# Nanobody variants against an Atopobacter phocae helix-turn-helix protein

The target is a helix-turn-helix domain-containing protein from Atopobacter phocae.

Target sequence: MRKNKRHSANELMYFIDLYLISGIPYVELQENYGLKLNDKNFRKYLNKYRLHGPSALISKGTNNNYSEVFKKKIIDEHLIDDASYLELAMKYNIPSDSTVRSWVLKY

Starting nanobody, numbered sequentially along the chain: AVQLQASGGGFVQPGGSLRLSCAASGFTSSLNLIGWFRQAPGKEREFVSAIRLINGNTMYADSVKGRFTISRDNSKNTVYLQMNSLRAEDTATYYCAASDEYGVTLNNGFNYWGQGTQVTVSS

Here is the predicted structure of the unmutated complex.
């Protein structure tokens, strides 16, 4: 059985912000807020978040082929809707916001 | 530099409502967390609520959960705190605070502070 995360980057950020800012302890996050990570894995993401920011919470795929239609959609959200590169990376689970920036700059 | 302007405080009877505003100006493009703290006379400053600008996630202290709602406008430069069902213990000076950092805790990382706005709840 995989012990891999069941949480998106935005969900992980939510739990981490509740832990650090709202002061909600890990046990309560697990029991009452739906956190599905064991303590060790939660602290691993907490450390990544604190050191590298929210993009570090994005699941890394080994093979990230993005269609031109998909890229165009994201480029349009940046140019028309003013979404930041980091917002889009989090929303679409793209491991680096610099990838989104490169798509926009090449456009 | 970032400047935060809190407004909307006042006098209200118990059970009433107030809406606080926090307007950010200056170099605001790096801000990613805006929130509210309060301090009653003779007490330590305490966390009330915050919103993470990147994704809109909201956070509340237990004492205000269900009564207060934090929100932001479309520009993400103004944050509101809707305070309903106010009680005498909500009487305090309310401060807007912000951060351009991630991994912020209650005691570290809120680096920008506005002047307070007074909220008084009394019959």
């Amino acid at each position: 059985m995989r012990k891999n995360k069941r949480h998106s980057a935005n969900e992980l950020m939510y739990f981490i912000d509740l832990y650090l800012i709202s002061g909600i302890p890990y046990v309560e996050l697990q029991e009452n807020y739906g956190l599905k990570l064991n303590d060790k894995n939660f602290r691993k993401y907490l450390n990544k978040y604190r050191l590298h920011g929210p993009s570090a919470l994005i699941s890394k795929g080994t093979n990230n082929n993005y269609s031109e239609v998909f890229k165009k959609k994201i480029i349009d959200e940046h140019l028309i809707d003013d979404a930041s590169y980091l917002e889009l990376a989090m929303k679409y689970n793209i491991p680096s916001d610099s990838t989104v920036r490169s798509w926009v700059l090449k456009y | 530099a970032v400047q935060l302007q809190a407004s909307g405080g006042g006098f209200v009877q118990p059970g009433g409502s107030l809406r606080l505003s926090c307007a950010a100006s200056g170099f605001t493009s790096s801000l990613n967390l805006i929130g509210w703290f309060r301090q009653a006379p003779g007490k330590e400053r305490e966390f009330v609520s915050a919103i993470r600008l990147i994704n809109g996630n909201t956070m509340y202290a237990d004492s205000v959960k269900g009564r207060f709602t934090i929100s932001r406008d479309n520009s993400k430069n103004t944050v509101y705190l809707q305070m309903n069902s106010l009680r005498a213990e909500d009487t305090a000076t309310y401060y807007c605070a912000a951060s351009d950092e991630y991994g912020v805790t209650l005691n570290n990382g809120f680096n920008y502070w506005g002047q307070g706005t007074q909220v008084t709840v009394s019959s």

However plausible they look, all structures and binding effects here are computed predictions, not measurements.

## Design 1: N57T

This mutation replaces the binder's N57, in CDR2, with a β-branched threonine. The starting nanobody has no reliable placement on the target, so the asparagine's partners are unknown. Per the model, N57T probably lowers affinity for the target. The variant cannot be placed reliably either, leaving no contacts to explain the drop. The start remains the running best.

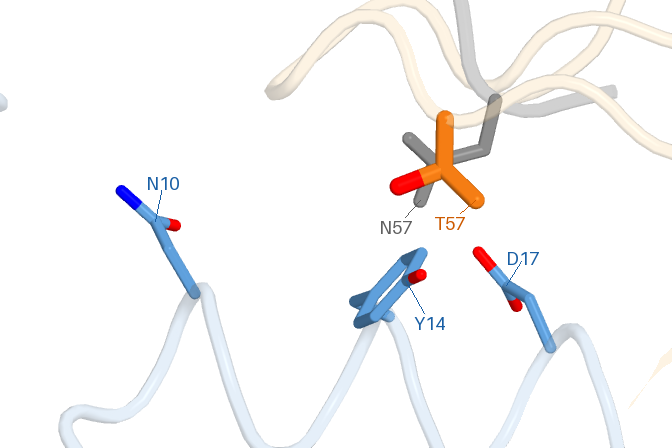
N57T near target N10, Y14 and D17, with the old side chain in gray, the new one in orange and target residues in blue. Throughout, dashed lines are the polar contacts of just the one model drawn; the text follows the consensus of the predictions, so the two can differ.

## Design 2: Y102I and T105L

Two CDR3 residues with no assignable contacts trade their hydroxyl-bearing side chains for aliphatic ones. Consider Y102I with T105L, a pair that tends to worsen predicted binding. The binding mode stays uncertain, and the two effects cannot be separated. Neither mutation is kept.

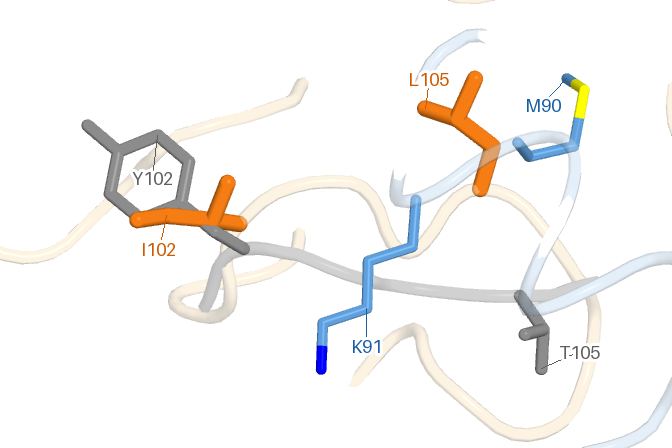
Y102I and T105L near target M90 and K91, with the old binder overlaid on the new pose.

## Design 3: R52Y and N55Q

In CDR2, R52 gives up its charge for an aromatic ring and N55 grows by a methylene. Neither has known partners in the running best. If the binder undergoes R52Y and N55Q, its complex with the target is expected to form less readily. There is still no dependable structure to suggest why, and both are dropped.

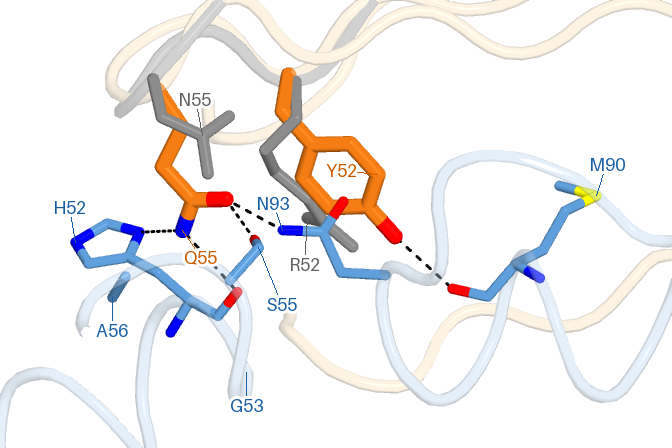
R52Y and N55Q near target H52, G53, M90 and N93, with the old binder overlaid on the new pose.

## Design 4: N57F and G103M

Hydrophobic side chains replace N57 in CDR2 and G103 in CDR3, whose contacts are likewise undefined. In terms of predicted binding, N57F with G103M presumably makes the binder inferior to the running best. The placement remains unresolved, so the cause is unclear, and the starting sequence stays.

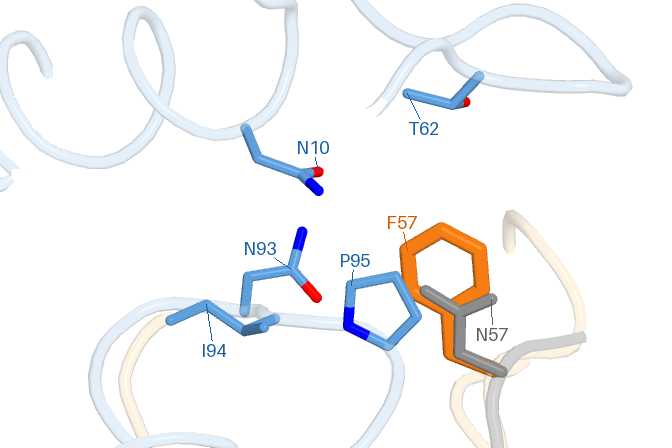
N57F near target N10, T62, N93, I94 and P95, with the old binder overlaid on the new pose.

## Design 5: G103Y

Here CDR3's G103, which has no side chain and no established contacts, becomes tyrosine. Incorporating G103Y is predicted to boost affinity greatly.

The nanobody now takes a well-defined position, with Y103 against target L20, Y49 and R50. A broad ring suits a surface of leucine, tyrosine and arginine, and it probably gives the loop an anchor that glycine cannot. Methionine here did not help in design 4, although N57F clouds that comparison. G103Y is carried forward in the new running best.

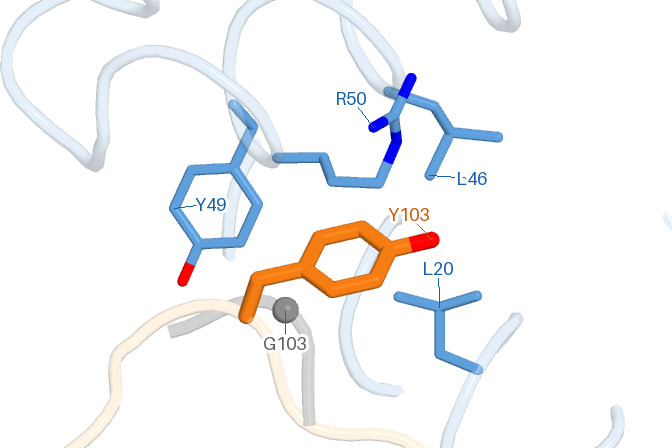
G103Y among target L20, L46, Y49 and R50.

## Design 6: F27R and L33I

Both mutations are in CDR1, where F27 has no consistent target contact and L33 only grazes target I21. Per the model, F27R with L33I probably boosts affinity by a wide margin.

R27 forms a salt bridge with target E87, lies against target D81 and hydrogen bonds to its backbone. I33 still only grazes I21. Binder S29 gains backbone hydrogen bonds to target K73 and D81, plus contact with E77. Meanwhile, binder R52 loses its hydrogen bond to target Y49, and binder I54 leaves target M13 and L86. Arginine meeting an acidic patch is a plausible explanation, but neither mutation is tested alone. Both join G103Y in the running best.

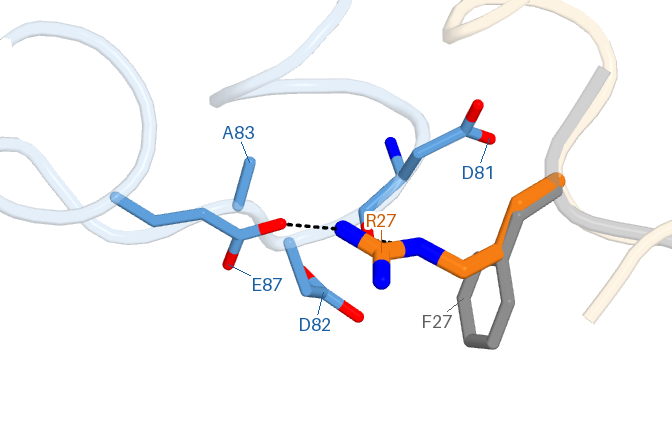
F27R beside target D81, D82, A83 and E87, with the old binder overlaid on the new pose.

## Design 7: N32K and L106F

N32 in CDR1 hydrogen bonds to target K73 and Y92. L106 in CDR3 rests on target I21 and shares a backbone-to-backbone hydrogen bond with target L20. Consider N32K with L106F, which tends to worsen modelled binding sharply.

F106 keeps the leucine's contacts, but K32 finds no stable partner and the pose shifts. Binder R27 loses target D81 and E87, while binder F47 gains contact with target S22 and binder R52 with target D17 and Y49. Repulsion between K32 and target K73 may dislodge CDR1, though L106F could contribute. Neither is kept.

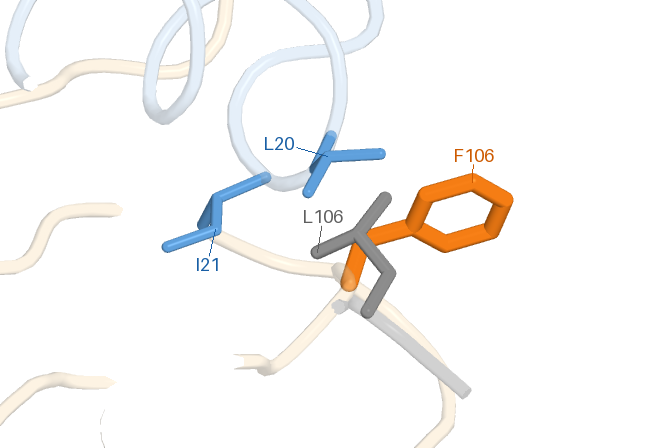
L106F beside target L20 and I21, with the old binder overlaid on the new pose.

## Design 8: S30E

S30 in CDR1 hydrogen bonds through its backbone to target D81 and K91. If the binder undergoes S30E, the complex is predicted to form far less readily.

E30 makes no lasting contact, and binder R27 loses target D81 and E87. Binder R52 regains target Y49 and binder I54 regains target M13 and L86, much as before design 6. A larger, negative side chain probably fits poorly beside the acidic patch and pushes CDR1 away. Serine stays.

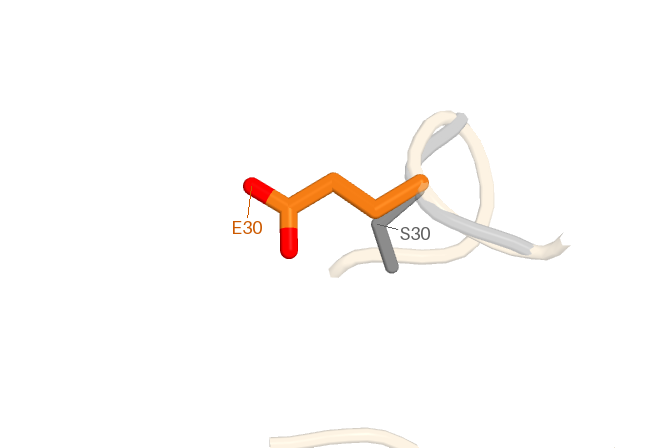
S30E with the old binder overlaid on the new pose and no target residue near enough to draw.

## Design 9: S29Y and T105V

S29 in CDR1 sits against target E77 and D81, with backbone hydrogen bonds to K73 and D81. T105 in CDR3 leans on target L20. In terms of computed binding, S29Y with T105V presumably makes the binder far inferior to the running best.

Y29 has no persistent contact, and V105 merely brushes L20. Binder R27 loses its hydrogen bond to target D81 and its salt bridge, and binder S30 loses its bond to D81, although binder I54 picks up target M13. Tyrosine may be too bulky for so close an approach, but T105V could share the blame. Both are dropped.

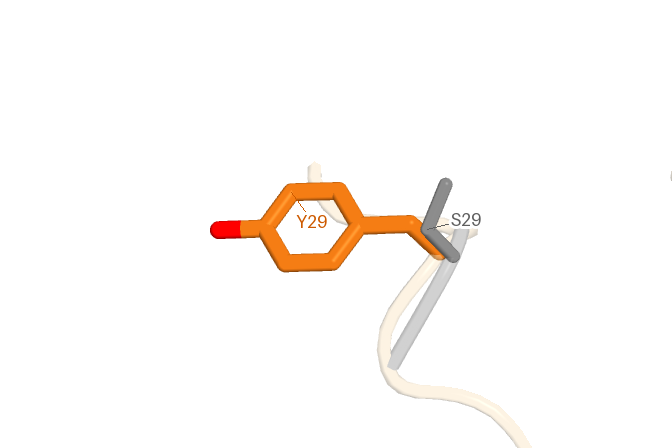
S29Y with the old binder overlaid on the new pose and no target residue within drawing range.

## Design 10: M59K

M59 in CDR2 lies across target D17 and I21. Incorporating M59K is expected to reduce affinity severely.

The nanobody can no longer be placed with confidence, so any reason is tentative. Lysine could in principle pair with D17, but covering I21 may call for an uncharged, greasy side chain. Methionine stays.

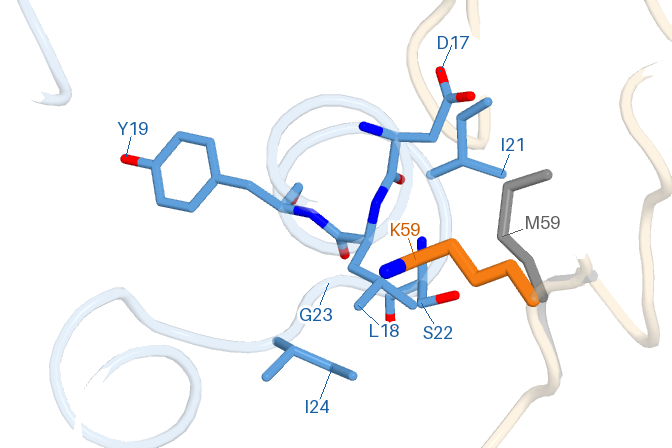
M59K near target D17, L18, I21 and S22, with the variant overlaid on the earlier design's pose.

## Design 11: Y103E

Y103 in CDR3 contacts target L20, Y49 and R50. Per the model, Y103E probably lowers affinity a great deal.

The defined binding mode disappears. Although R50 offers an opposite charge, glutamate, like the original glycine, lacks the broad ring that this surface seems to favor. Tyrosine is retained.

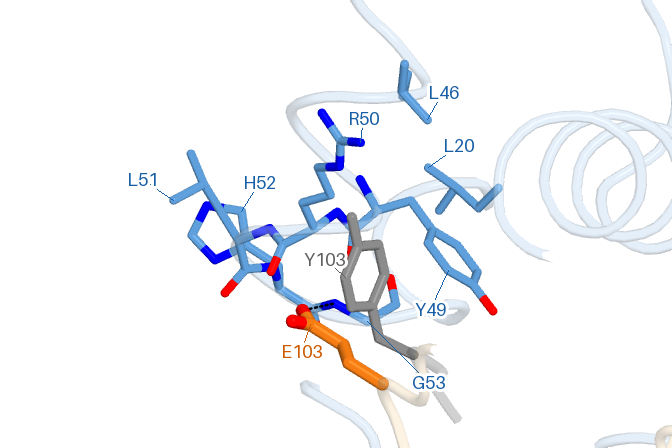
Y103E among target L20, L46, Y49 and R50.

## Design 12: Y102W

Y102 in CDR3 nestles among target Y49, G53, P54, K91 and Y92. Its side chain hydrogen bonds to target N93 and the backbones of Y49, R50 and G53, while its own backbone bonds to Y49. Consider Y102W, which tends to make predicted binding much worse.

W102 keeps only the backbone bond to Y49 and packing with Y49 and P54. The larger indole apparently cannot reproduce the phenol's fit or its polar network, and the running best is unchanged.

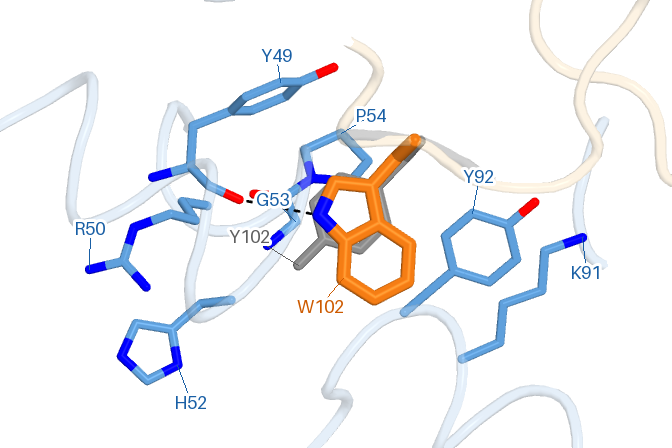
Y102W among target Y49, R50, G53, P54, K91 and Y92.

## Design 13: M59Y and Y102G

This design adds a ring at CDR2's M59, which touches target D17 and I21, and removes one at CDR3's Y102, which sits among target Y49, P54 and Y92. If the binder undergoes M59Y and Y102G, the modelled complex will form far less readily.

No trustworthy pose remains. Losing the Y102 side chain is a likely cause, given design 12, but M59Y is never tested separately. Neither is carried forward.

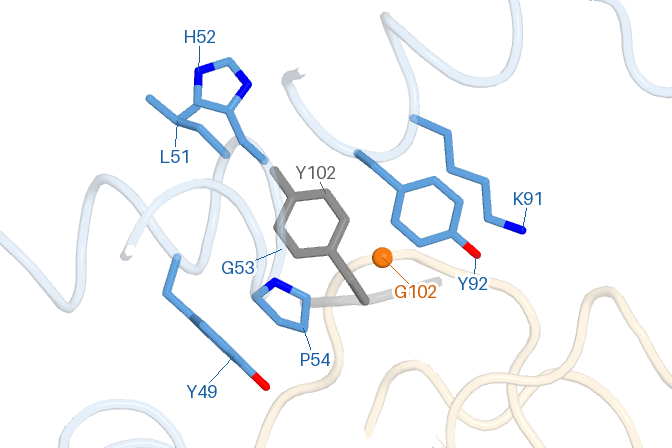
Y102G near target Y49, G53, P54, K91 and Y92.

## Design 14: Y102F

This mutation removes only the hydroxyl of Y102, which links CDR3 to target N93 and the target backbone at Y49, R50 and G53. In terms of predicted binding, Y102F presumably leaves the binder far inferior to the running best.

F102 retains the backbone bond to target Y49 and touches M13, Y49, P54, F70 and Y92, but the side-chain hydrogen bonds are gone. Since the ring still finds ample packing, the hydroxyl looks decisive. That fits the other replacements here, as isoleucine, tryptophan and glycine all lack it. Tyrosine stays.

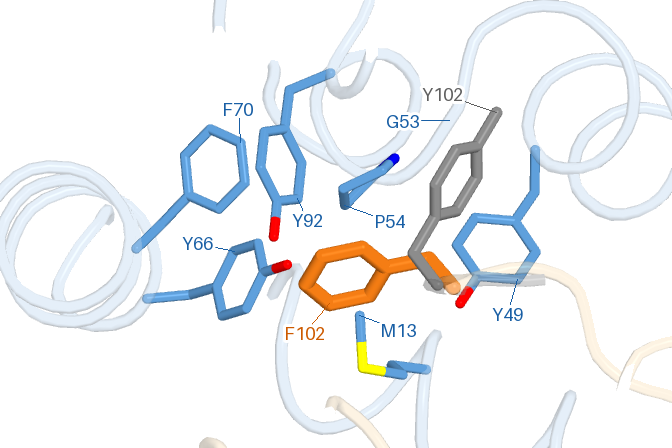
Y102F among target M13, Y49, P54, F70 and Y92.

## Design 15: R52L

R52 in CDR2 lies against target M13 and forms a salt bridge with target D17. Incorporating R52L is predicted to reduce affinity steeply.

The variant has no reliable placement. Leucine might suit M13, but it is shorter and cannot pair with D17, which suggests that reach and charge matter. Tyrosine in design 3 also removed the charge, albeit alongside another mutation. Arginine is retained.

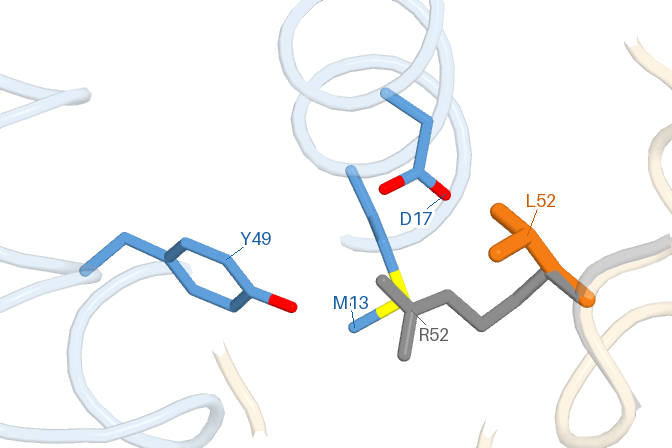
R52L near target M13, D17 and Y49, with the variant overlaid on the earlier design's pose.

## Design 16: N32D

N32 in CDR1, which hydrogen bonds to target K73 and Y92, becomes an acid of nearly the same shape. Per the model, N32D probably lowers affinity greatly.

D32 keeps the bond to Y92 and forms salt bridges with target K73 and K91, but it also sits close to target E77. That repulsion, plus the cost of stripping water from a carboxylate, may outweigh the new pairings. Together with design 7, this suggests that a neutral side chain fits best among these mixed charges. The mutation is dropped.

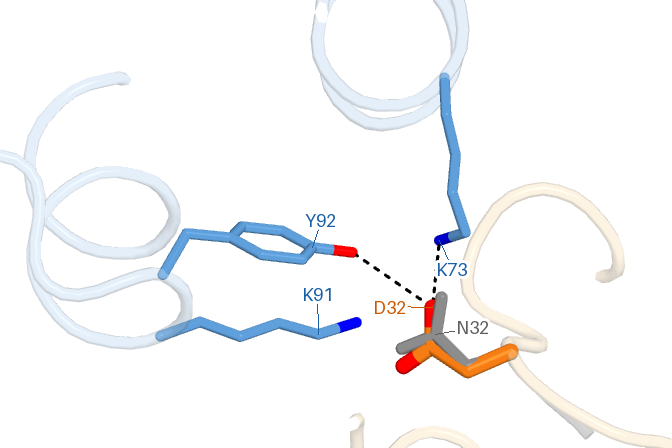
N32D beside target K73, K91 and Y92.

## What this target wants from a binder

The best overall is design 6, which carries F27R, L33I and G103Y and is predicted to bind far better than the start.

Its sequence: AVQLQASGGGFVQPGGSLRLSCAASGRTSSLNIIGWFRQAPGKEREFVSAIRLINGNTMYADSVKGRFTISRDNSKNTVYLQMNSLRAEDTATYYCAASDEYYVTLNNGFNYWGQGTQVTVSS

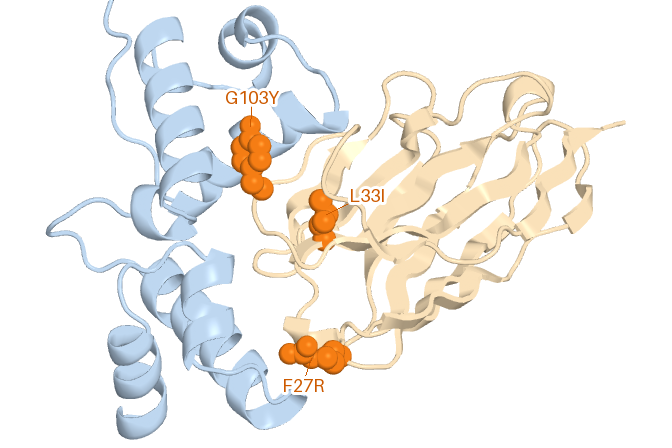
The final complex, with the target in pale blue, the binder in pale orange and the side chains from F27R, L33I and G103Y as orange spheres.

In CDR3, the predictions favor tyrosine at both 102 and 103. Y102 supplies a ring and a hydroxyl for the site around target Y49, G53 and N93, while Y103 covers target L20, Y49 and R50. Binder V104, T105 and L106 extend the contact over target L20 and I21.

In CDR1, they favor arginine at 27 facing target D81 and E87, small residues at 29 and 30 that let the backbone approach, and neutral asparagine at 32. The evidence for 27 and 29 comes only from paired mutations. In CDR2, they favor arginine at 52 for target D17 and methionine at 59 over target I21.

The predictions argue against replacing either tyrosine, removing the charge at 52, crowding the CDR1 serines, or adding an acid at 30 or 32 or a lysine at 59, even where an opposite charge lies nearby on the target.